# Side-chain swaps in an antibody against a NifX-family protein

The target is a predicted Fe-Mo cluster-binding protein of the NifX family from Campylobacterota, possibly a single domain of it.

Target sequence: MRVVYPTDENMGYLSRRGAHFGKAKFYTIIILEDGKIVDVDVIENPGHSSGACANAVSNIMALNPDALVVSGIGGSPAAKFAEAGLDVYYDPESPTVEKSIEKLLKNELKNISGQGTCSAH

Starting antibody Fv, numbered sequentially along each chain: VH: QVQLVQSGAEVKKPGASVKVSCETSGYTSTTDNSSWVRQAPGHGLEWMGWINPNAGETNYAQKLQGRVTMTTDTSTSTAYMELRSLRSDDTAVYYCARGEPLRYTADYWGQGTLVTVSS VL: DIQMTQSPSSVSASVGDRVTITCRASQGIRHRRAWFQHKPGKAPKLLIYAASTLQSGVPSRFSGSGSGTDFTLTISSLQPEDFATYYCQQYFGQRLTFGQGTRLEIK

A model of the two together, with the target as the first chain:
Amino acid sequence: MRVVYPTDENMGYLSRRGAHFGKAKFYTIIILEDGKIVDVDVIENPGHSSGACANAVSNIMALNPDALVVSGIGGSPAAKFAEAGLDVYYDPESPTVEKSIEKLLKNELKNISGQGTCSAH
Amino acid sequence: QVQLVQSGAEVKKPGASVKVSCETSGYTSTTDNSSWVRQAPGHGLEWMGWINPNAGETNYAQKLQGRVTMTTDTSTSTAYMELRSLRSDDTAVYYCARGEPLRYTADYWGQGTLVTVSS
Amino acid sequence: DIQMTQSPSSVSASVGDRVTITCRASQGIRHRRAWFQHKPGKAPKLLIYAASTLQSGVPSRFSGSGSGTDFTLTISSLQPEDFATYYCQQYFGQRLTFGQGTRLEIK
């Protein structure tokens, strides 16, 4: 199982999470087996230097993800991920991938299912 | 050693409601999603919905929207499915099932509960 | 919702036969697909998930293959306990769906 985190650092699961999923410097890919981290990949975000949030959906889907965890996401990209069948989880609080993945594995994060996070929260 | 034990068979009249329970024993499973699947006589398996016990979110089959409510009680490791405004075509065996939080496909199943809706 | 169409609706076979059941999804579903075995009076049993991963305790004569919208369940050498109804399932979308089932009967 492949879980993608937008991150501002190349520090594996210790990386600080990016505030904006499309503008983060890196995508950190957590590889899970039986609820355990078995590998971590870090990829530079090709859209970071281009500033193109429009390409973020295709760039993330090219990583062959099972899930994406975001600190925030707009309604248009959230809908596009839902159309692509990607589970998108919302974590506005965890500062690092490590803290966020603990919550994810405890089923404590909401699957936002195509809804943006800019409303009321 | 994980075991899902469902409540017993029920006979209901059209327009009534039914609430089926599903208790997990053995392994602590308070983090897994609970899902419900039914099979009417002569028909295939029909997915009804799932519930996340910790985040509290639900997803229901489109045809059941407004008639079904899924809940959990984590202190008793029990999931519930309530189906309202029963019709004769709701006669089925109802299964609870459990799966890992991130996979959504179920690997442990209850024994099934027969619900008969007849006048 | 994503429709899952199984073929054939039933098959007659003998012990030792190779059996193939196919499933077509109404759109691409990537690896988010599973196969279940269901016998009368029993709960459904997960055989294969994530396209081709065998569930723990499932015999290796069961295998899953295919990609995109078309995929198959193969039983390489049919055993007496394999006579059952088989269902494909997608869990790609938010709402899960099963195929209509394929009944495997003794010839």

All structures and binding effects here were computed, and only experiments could confirm them.

Mutant 1. For VL His31Asp in CDR-L1, the predicted binding verdict was little change. The histidine had hydrogen-bonded to target Asp66, whereas the aspartate set one negative charge beside another. The contacts did not explain why this cost so little. The starting design remained the baseline.

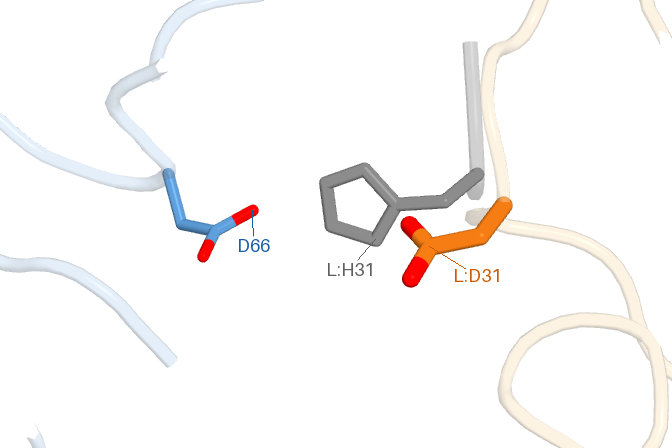
VL His31Asp beside target Asp66, with the old side chain gray, the new one orange and target residues blue. These views use one predicted model apiece and draw its polar contacts as dashes; the discussion ignores those that don't recur across predictions.

Mutant 2. VH Leu102Ser modified CDR-H3, and predicted affinity fell. The leucine had packed against target Met1, Tyr89 and Leu104, a largely hydrophobic patch. The mutant could not be placed with confidence, but a small, polar serine would probably leave that patch poorly covered. Leucine stayed.

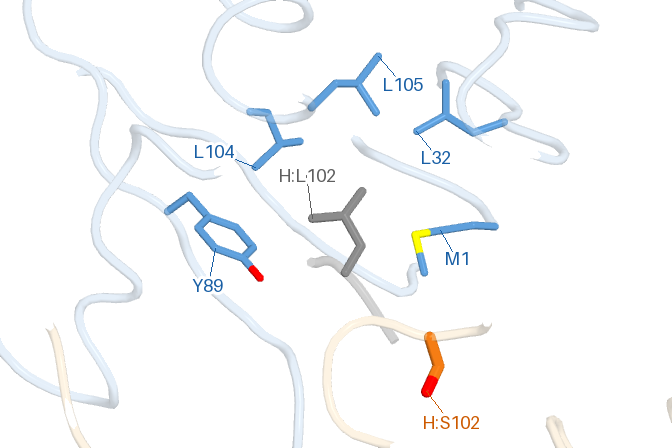
VH Leu102Ser laid onto the baseline pose, near target Met1, Tyr89 and Leu104.

Mutant 3. With VH Asn33Arg in CDR-H1, modelled association was strongly disfavored relative to the baseline. The asparagine had hydrogen-bonded to target Asn107, and no reliable pose emerged for the arginine. A long, charged side chain may not fit where a short amide met its partner. The swap was dropped.

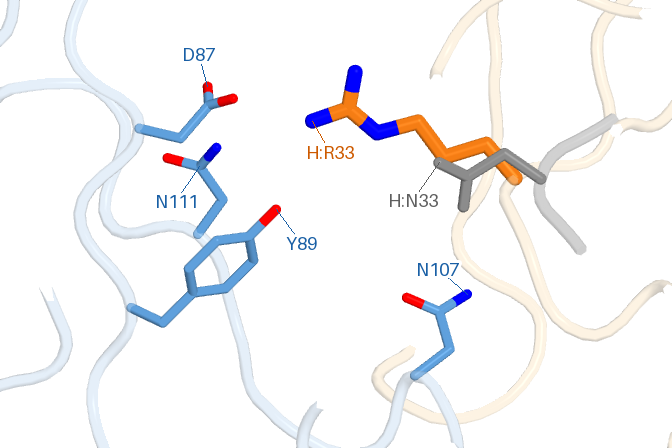
VH Asn33Arg with target Asp87, Tyr89, Asn107 and Asn111.

Mutant 4. VH Asn52Trp and VH Leu102Gly together were predicted to disfavor complex formation heavily. Asn52, in CDR-H2, had hydrogen-bonded to both the backbone and side chain of target Asn107. Tryptophan could hardly reproduce that arrangement, and glycine had no side chain to offer the hydrophobic patch. The pose was uncertain, and the blame could not be divided. Neither swap was kept.

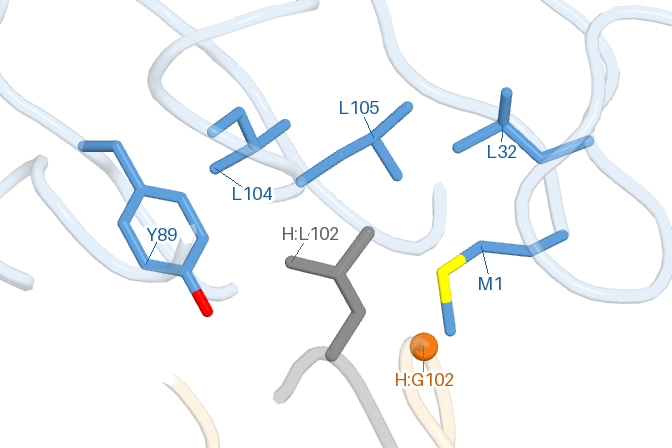
VH Leu102Gly laid onto the baseline pose, near target Met1, Tyr89 and Leu104.

Mutant 5. The modelled grip of the VH Asn33Leu variant loosened. Leucine is close to asparagine in size but has no polar group, and it only grazed target Asn107. VH Asn52 also lost its hydrogen bond to that side chain. Together with the arginine result, this suggested that the position needed both compactness and polarity, and asparagine stayed.

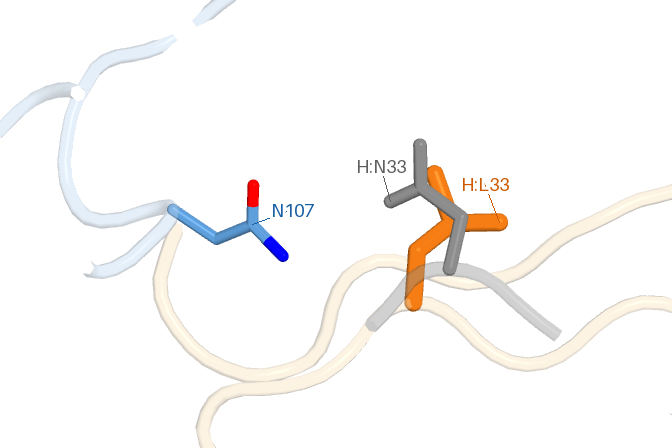
VH Asn33Leu beside target Asn107.

Mutant 6. For VH Thr31Tyr in CDR-H1, the computed verdict was improved binding. Both residues packed against target Lys106 and hydrogen-bonded through their backbone to target Asn107. With the partners unchanged, one plausible reason was that the ring gave the lysine's hydrocarbon stem a broader surface to rest on. This mutant became the baseline.

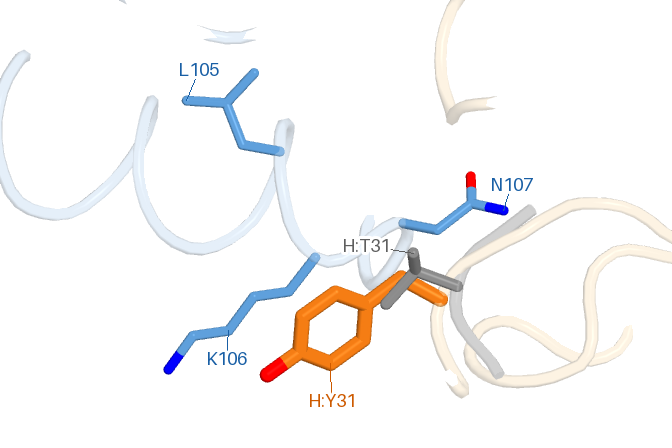
VH Thr31Tyr with target Leu105, Lys106 and Asn107.

Mutant 7. VH Tyr31Arg altered the same position, and expected affinity fell. Arginine kept the packing on target Lys106 and the backbone bond to target Asn107, but VH Tyr104 lost a hydrogen bond to target Asn111. A flexible, positive side chain was probably a poorer neighbor for lysine than the ring, which was retained.

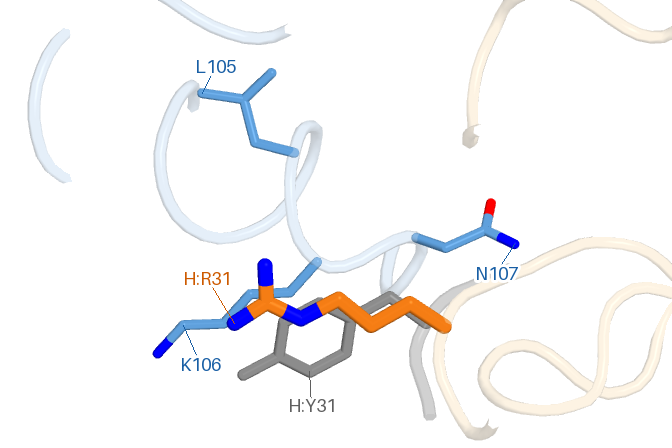
VH Tyr31Arg with target Leu105, Lys106 and Asn107.

Mutant 8. For the binder carrying VH Tyr31Glu and VL Gln94Tyr, predicted association was less favorable than the baseline's. Glutamate preserved the contacts at VH position 31 but made no salt bridge with target Lys106. In CDR-L3, Gln94 had packed against and hydrogen-bonded to target Ser113, while its replacement rested on target Gly114 instead. Either swap could have been responsible, and both were discarded.

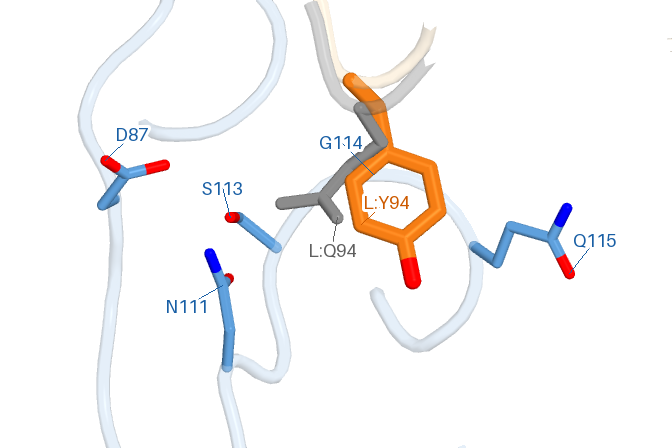
VL Gln94Tyr near target Asn111, Ser113 and Gly114.

Mutant 9. VL Phe92Asn in CDR-L3 likely disfavored complex formation. The ring had lain against target Ala84 and Gly85, small residues that leave room for a broad nonpolar group. Asparagine merely brushed Gly85. New packing of VL Arg30 on target Met61 and VL Gln94 on target Asn111 apparently did not compensate, so phenylalanine stayed.

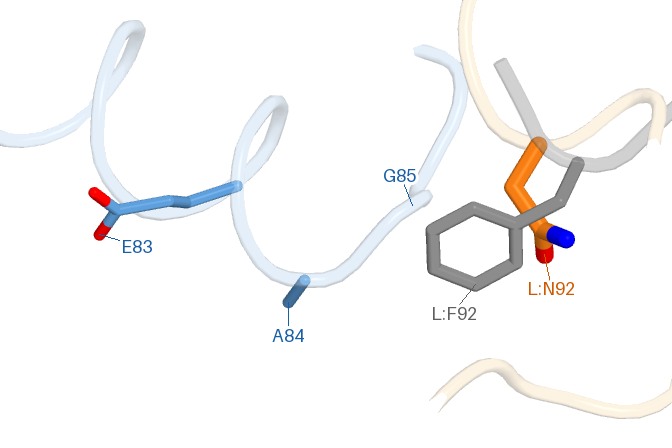
VL Phe92Asn with target Glu83, Ala84 and Gly85.

Mutant 10. The predicted grip of the VL Phe92Met variant neither tightened nor loosened appreciably. Methionine packed on target Gly85, though not Ala84, and VL Arg30 gained a hydrogen bond to the backbone of that glycine. Nonpolar bulk therefore seemed to matter more here than aromaticity. The baseline was unchanged.

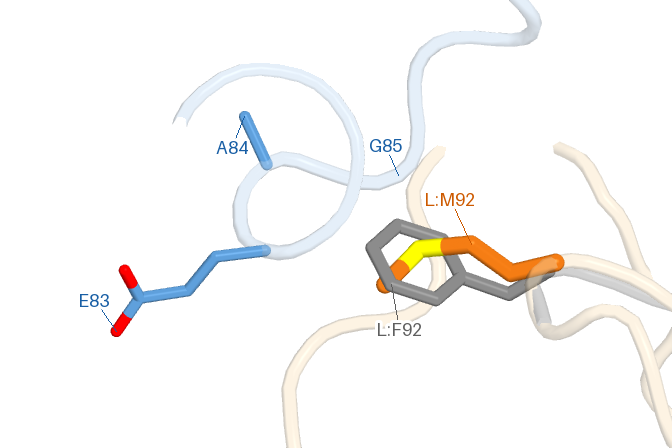
VL Phe92Met with target Glu83, Ala84 and Gly85.

Mutant 11. For VH Leu102Tyr, the modelled verdict was weaker binding. Tyrosine still packed on target Met1 and added a hydrogen bond to the backbone of target Gly35, but it gave up target Tyr89 and Leu104. The patch appeared to suit leucine's branched shape better than a longer, flat side chain, and the swap was dropped.

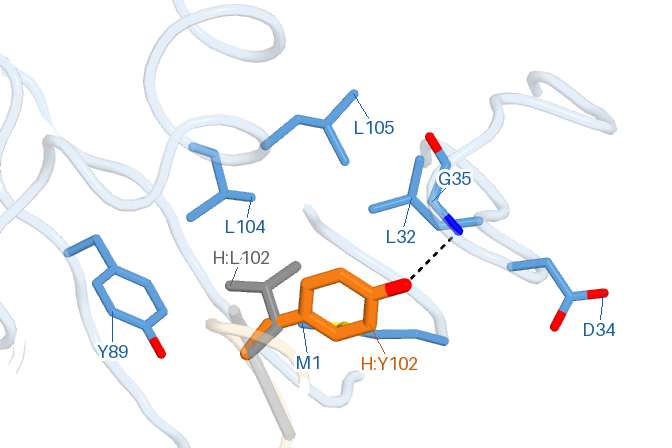
VH Leu102Tyr near target Met1, Gly35, Tyr89 and Leu104.

Mutant 12. VH Glu100His and VL Arg95Thr modified both CDR3 loops, and computed affinity fell. Glu100 had only skimmed target Asp34 and Gly35, whereas histidine packed on target Leu105 and hydrogen-bonded to its backbone. Neither residue at VL position 95 made a lasting target contact. Elsewhere, VH Tyr104 lost its hydrogen bonds to target Tyr89 and Asn111, and VH Asn52 stopped packing on target Asn107. Those losses may have outweighed the gain, though neither swap could be singled out. Both were dropped.

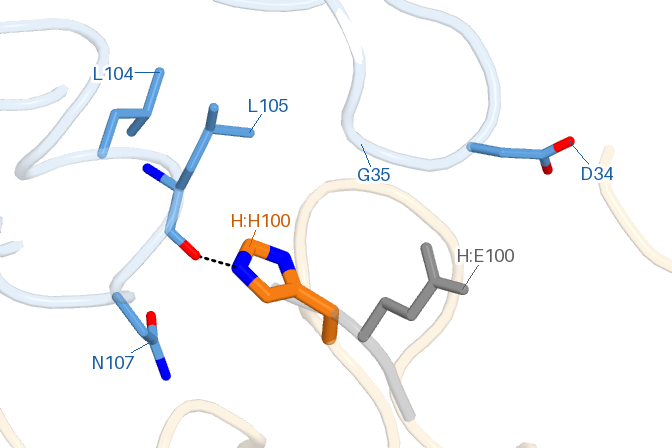
VH Glu100His near target Asp34, Gly35 and Leu105.

Mutant 13. With VH Glu57Gln and VH Tyr104Lys, predicted association was favored over the baseline. In CDR-H2, glutamine kept the glutamate's packing on target Lys110 and Asn111 and its hydrogen bond to the latter's backbone. In CDR-H3, lysine gave up the tyrosine's hydrogen bonds to target Tyr89 and Asn111, but added a salt bridge to the existing packing on target Asp87. VH Ala55 lost its packing on target Lys110. The charge pairing was an appealing explanation, but neither swap was tested alone. Both entered the baseline.

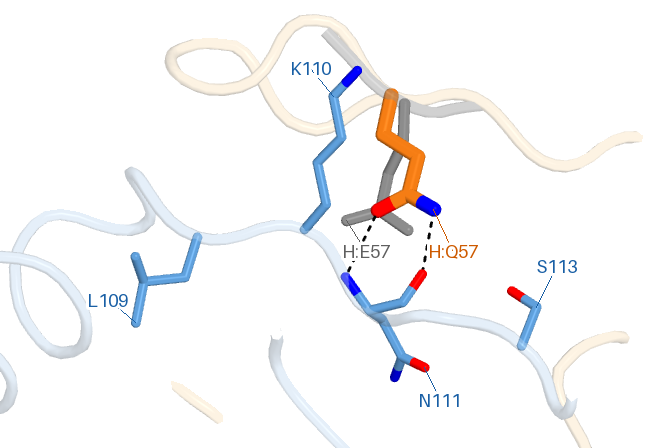
VH Glu57Gln near target Lys110, Asn111 and Ser113.

Mutant 14. VH Asn54Gly with VH Pro101Ile likely disfavored complex formation. Asn54, in CDR-H2, had hydrogen-bonded to the backbone of target Lys106 and packed on target Glu108, both of which glycine scarcely reached. In CDR-H3, isoleucine packed on target Leu105 and Asn107, where proline had only grazed Leu105. VH Ala55 also gained a backbone hydrogen bond with target Asn107 and packing on target Lys110. The lost asparagine contacts or greater loop flexibility might have outweighed these additions. Neither swap was kept.

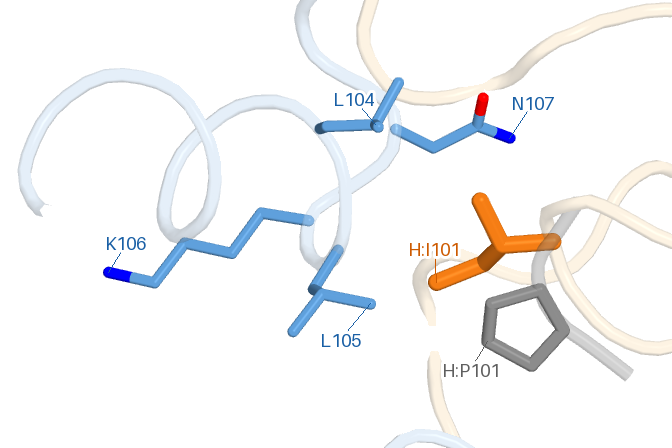
VH Pro101Ile near target Leu105, Lys106 and Asn107.

Mutant 15. The modelled grip of the VH Leu102Lys variant loosened sharply. Lysine left target Met1 and Leu104 and made only glancing contact with target Tyr89, probably because its charge was ill suited to the hydrophobic patch. VH Asn52 and VH Lys104 also lost packing on target Asn107 and Asp87, respectively. Gains elsewhere, including a salt bridge from VL Arg30 to target Asp66, did not make up for this. Leucine stayed.

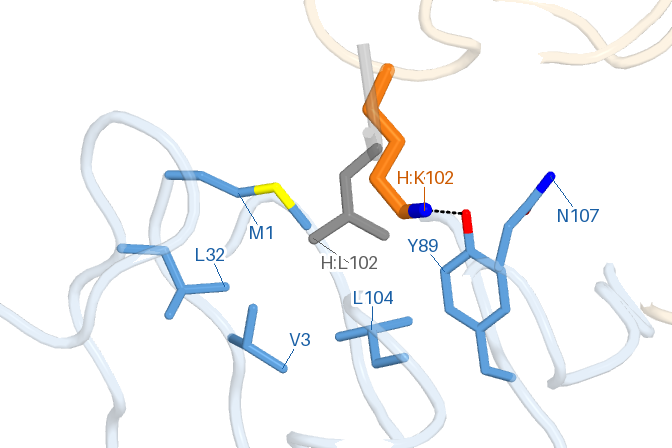
VH Leu102Lys near target Met1, Tyr89 and Leu104.

Mutant 16. For VH Asn59Arg with VL Arg32Lys, the predicted verdict was roughly steady binding. VH position 59, in CDR-H2, remained peripheral, brushing target Asn111 instead of Ser113. In CDR-L1, Arg32 had hydrogen-bonded to the backbone of target Asp66 and formed a salt bridge with target Asp87, while lysine paired with the Asp66 side chain. Keeping a positive charge by these acids may have been enough. The baseline stood.

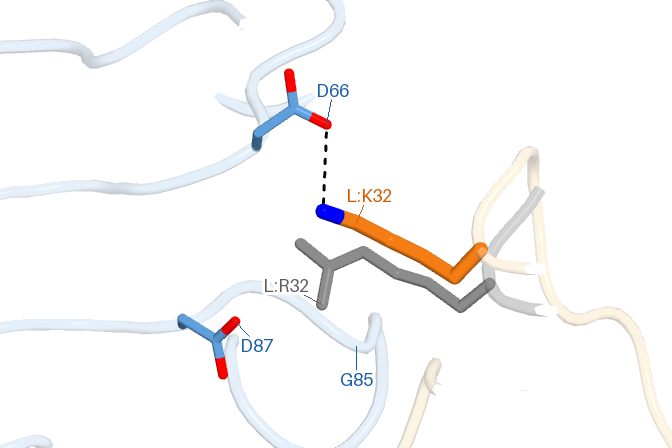
VL Arg32Lys with target Asp66, Gly85 and Asp87.

Mutant 17. VH Ala55Ile modified CDR-H2, and predicted affinity rose. Alanine had hardly reached the target loop from Asn107 to Lys110. Isoleucine packed against target Glu108 and Lys110, presumably using the hydrocarbon portions of these charged residues. VL Arg32 also gained a salt bridge with target Asp66. The swap was kept.

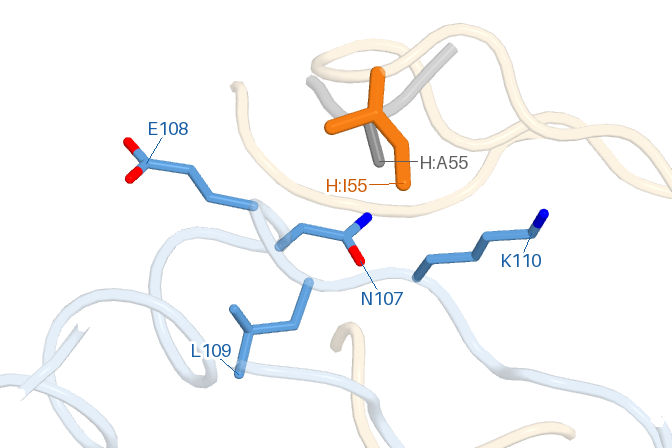
VH Ala55Ile near target Asn107, Glu108 and Lys110.

The best design overall carried VH Thr31Tyr, Ala55Ile, Glu57Gln and Tyr104Lys, with VL unchanged. It was predicted to bind far better than the starting design, and its interface was modelled with moderate confidence.

Final sequence: VH: QVQLVQSGAEVKKPGASVKVSCETSGYTSTYDNSSWVRQAPGHGLEWMGWINPNIGQTNYAQKLQGRVTMTTDTSTSTAYMELRSLRSDDTAVYYCARGEPLRKTADYWGQGTLVTVSS VL: DIQMTQSPSSVSASVGDRVTITCRASQGIRHRRAWFQHKPGKAPKLLIYAASTLQSGVPSRFSGSGSGTDFTLTISSLQPEDFATYYCQQYFGQRLTFGQGTRLEIK

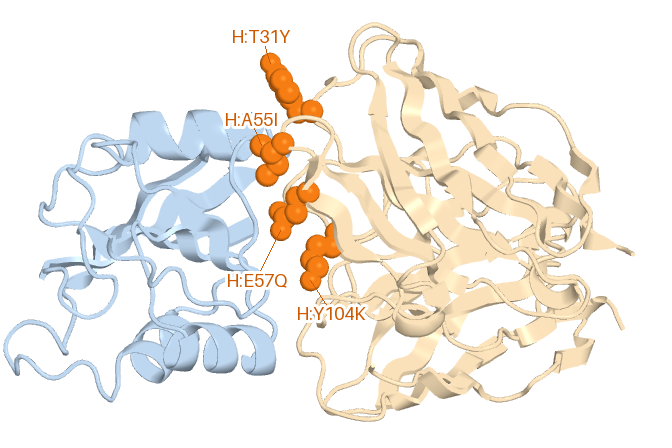
The whole final complex, with the target pale blue, the binder pale orange and the side chains that differ from the start as orange spheres.

For this target, the predictions favored a close-fitting hydrophobic residue on the patch of Met1, Tyr89 and Leu104, with leucine at VH 102 outperforming every alternative tried. They also favored compact amides around target Asn107 and the neighboring backbone. The evidence was direct for VH Asn33, while VH Asn52 and Asn54 were replaced only alongside other swaps.

Around these anchors, the models preferred a ring at VH 31 against target Lys106, isoleucine at VH 55 against target Glu108 and Lys110, and phenylalanine or methionine at VL 92 over target Gly85. Positive residues at VL 32 and VH 104 complemented target Asp66 and Asp87, although Lys104 was assessed only together with VH Gln57, which lay against target Asn111.

The predictions argued against small, charged or oversized residues at VH 102, long or nonpolar ones at VH 33, arginine in place of the VH 31 ring, and a small polar group at VL 92. A new contact was no guarantee of stronger predicted binding, especially when established packing or hydrogen bonds were lost with it.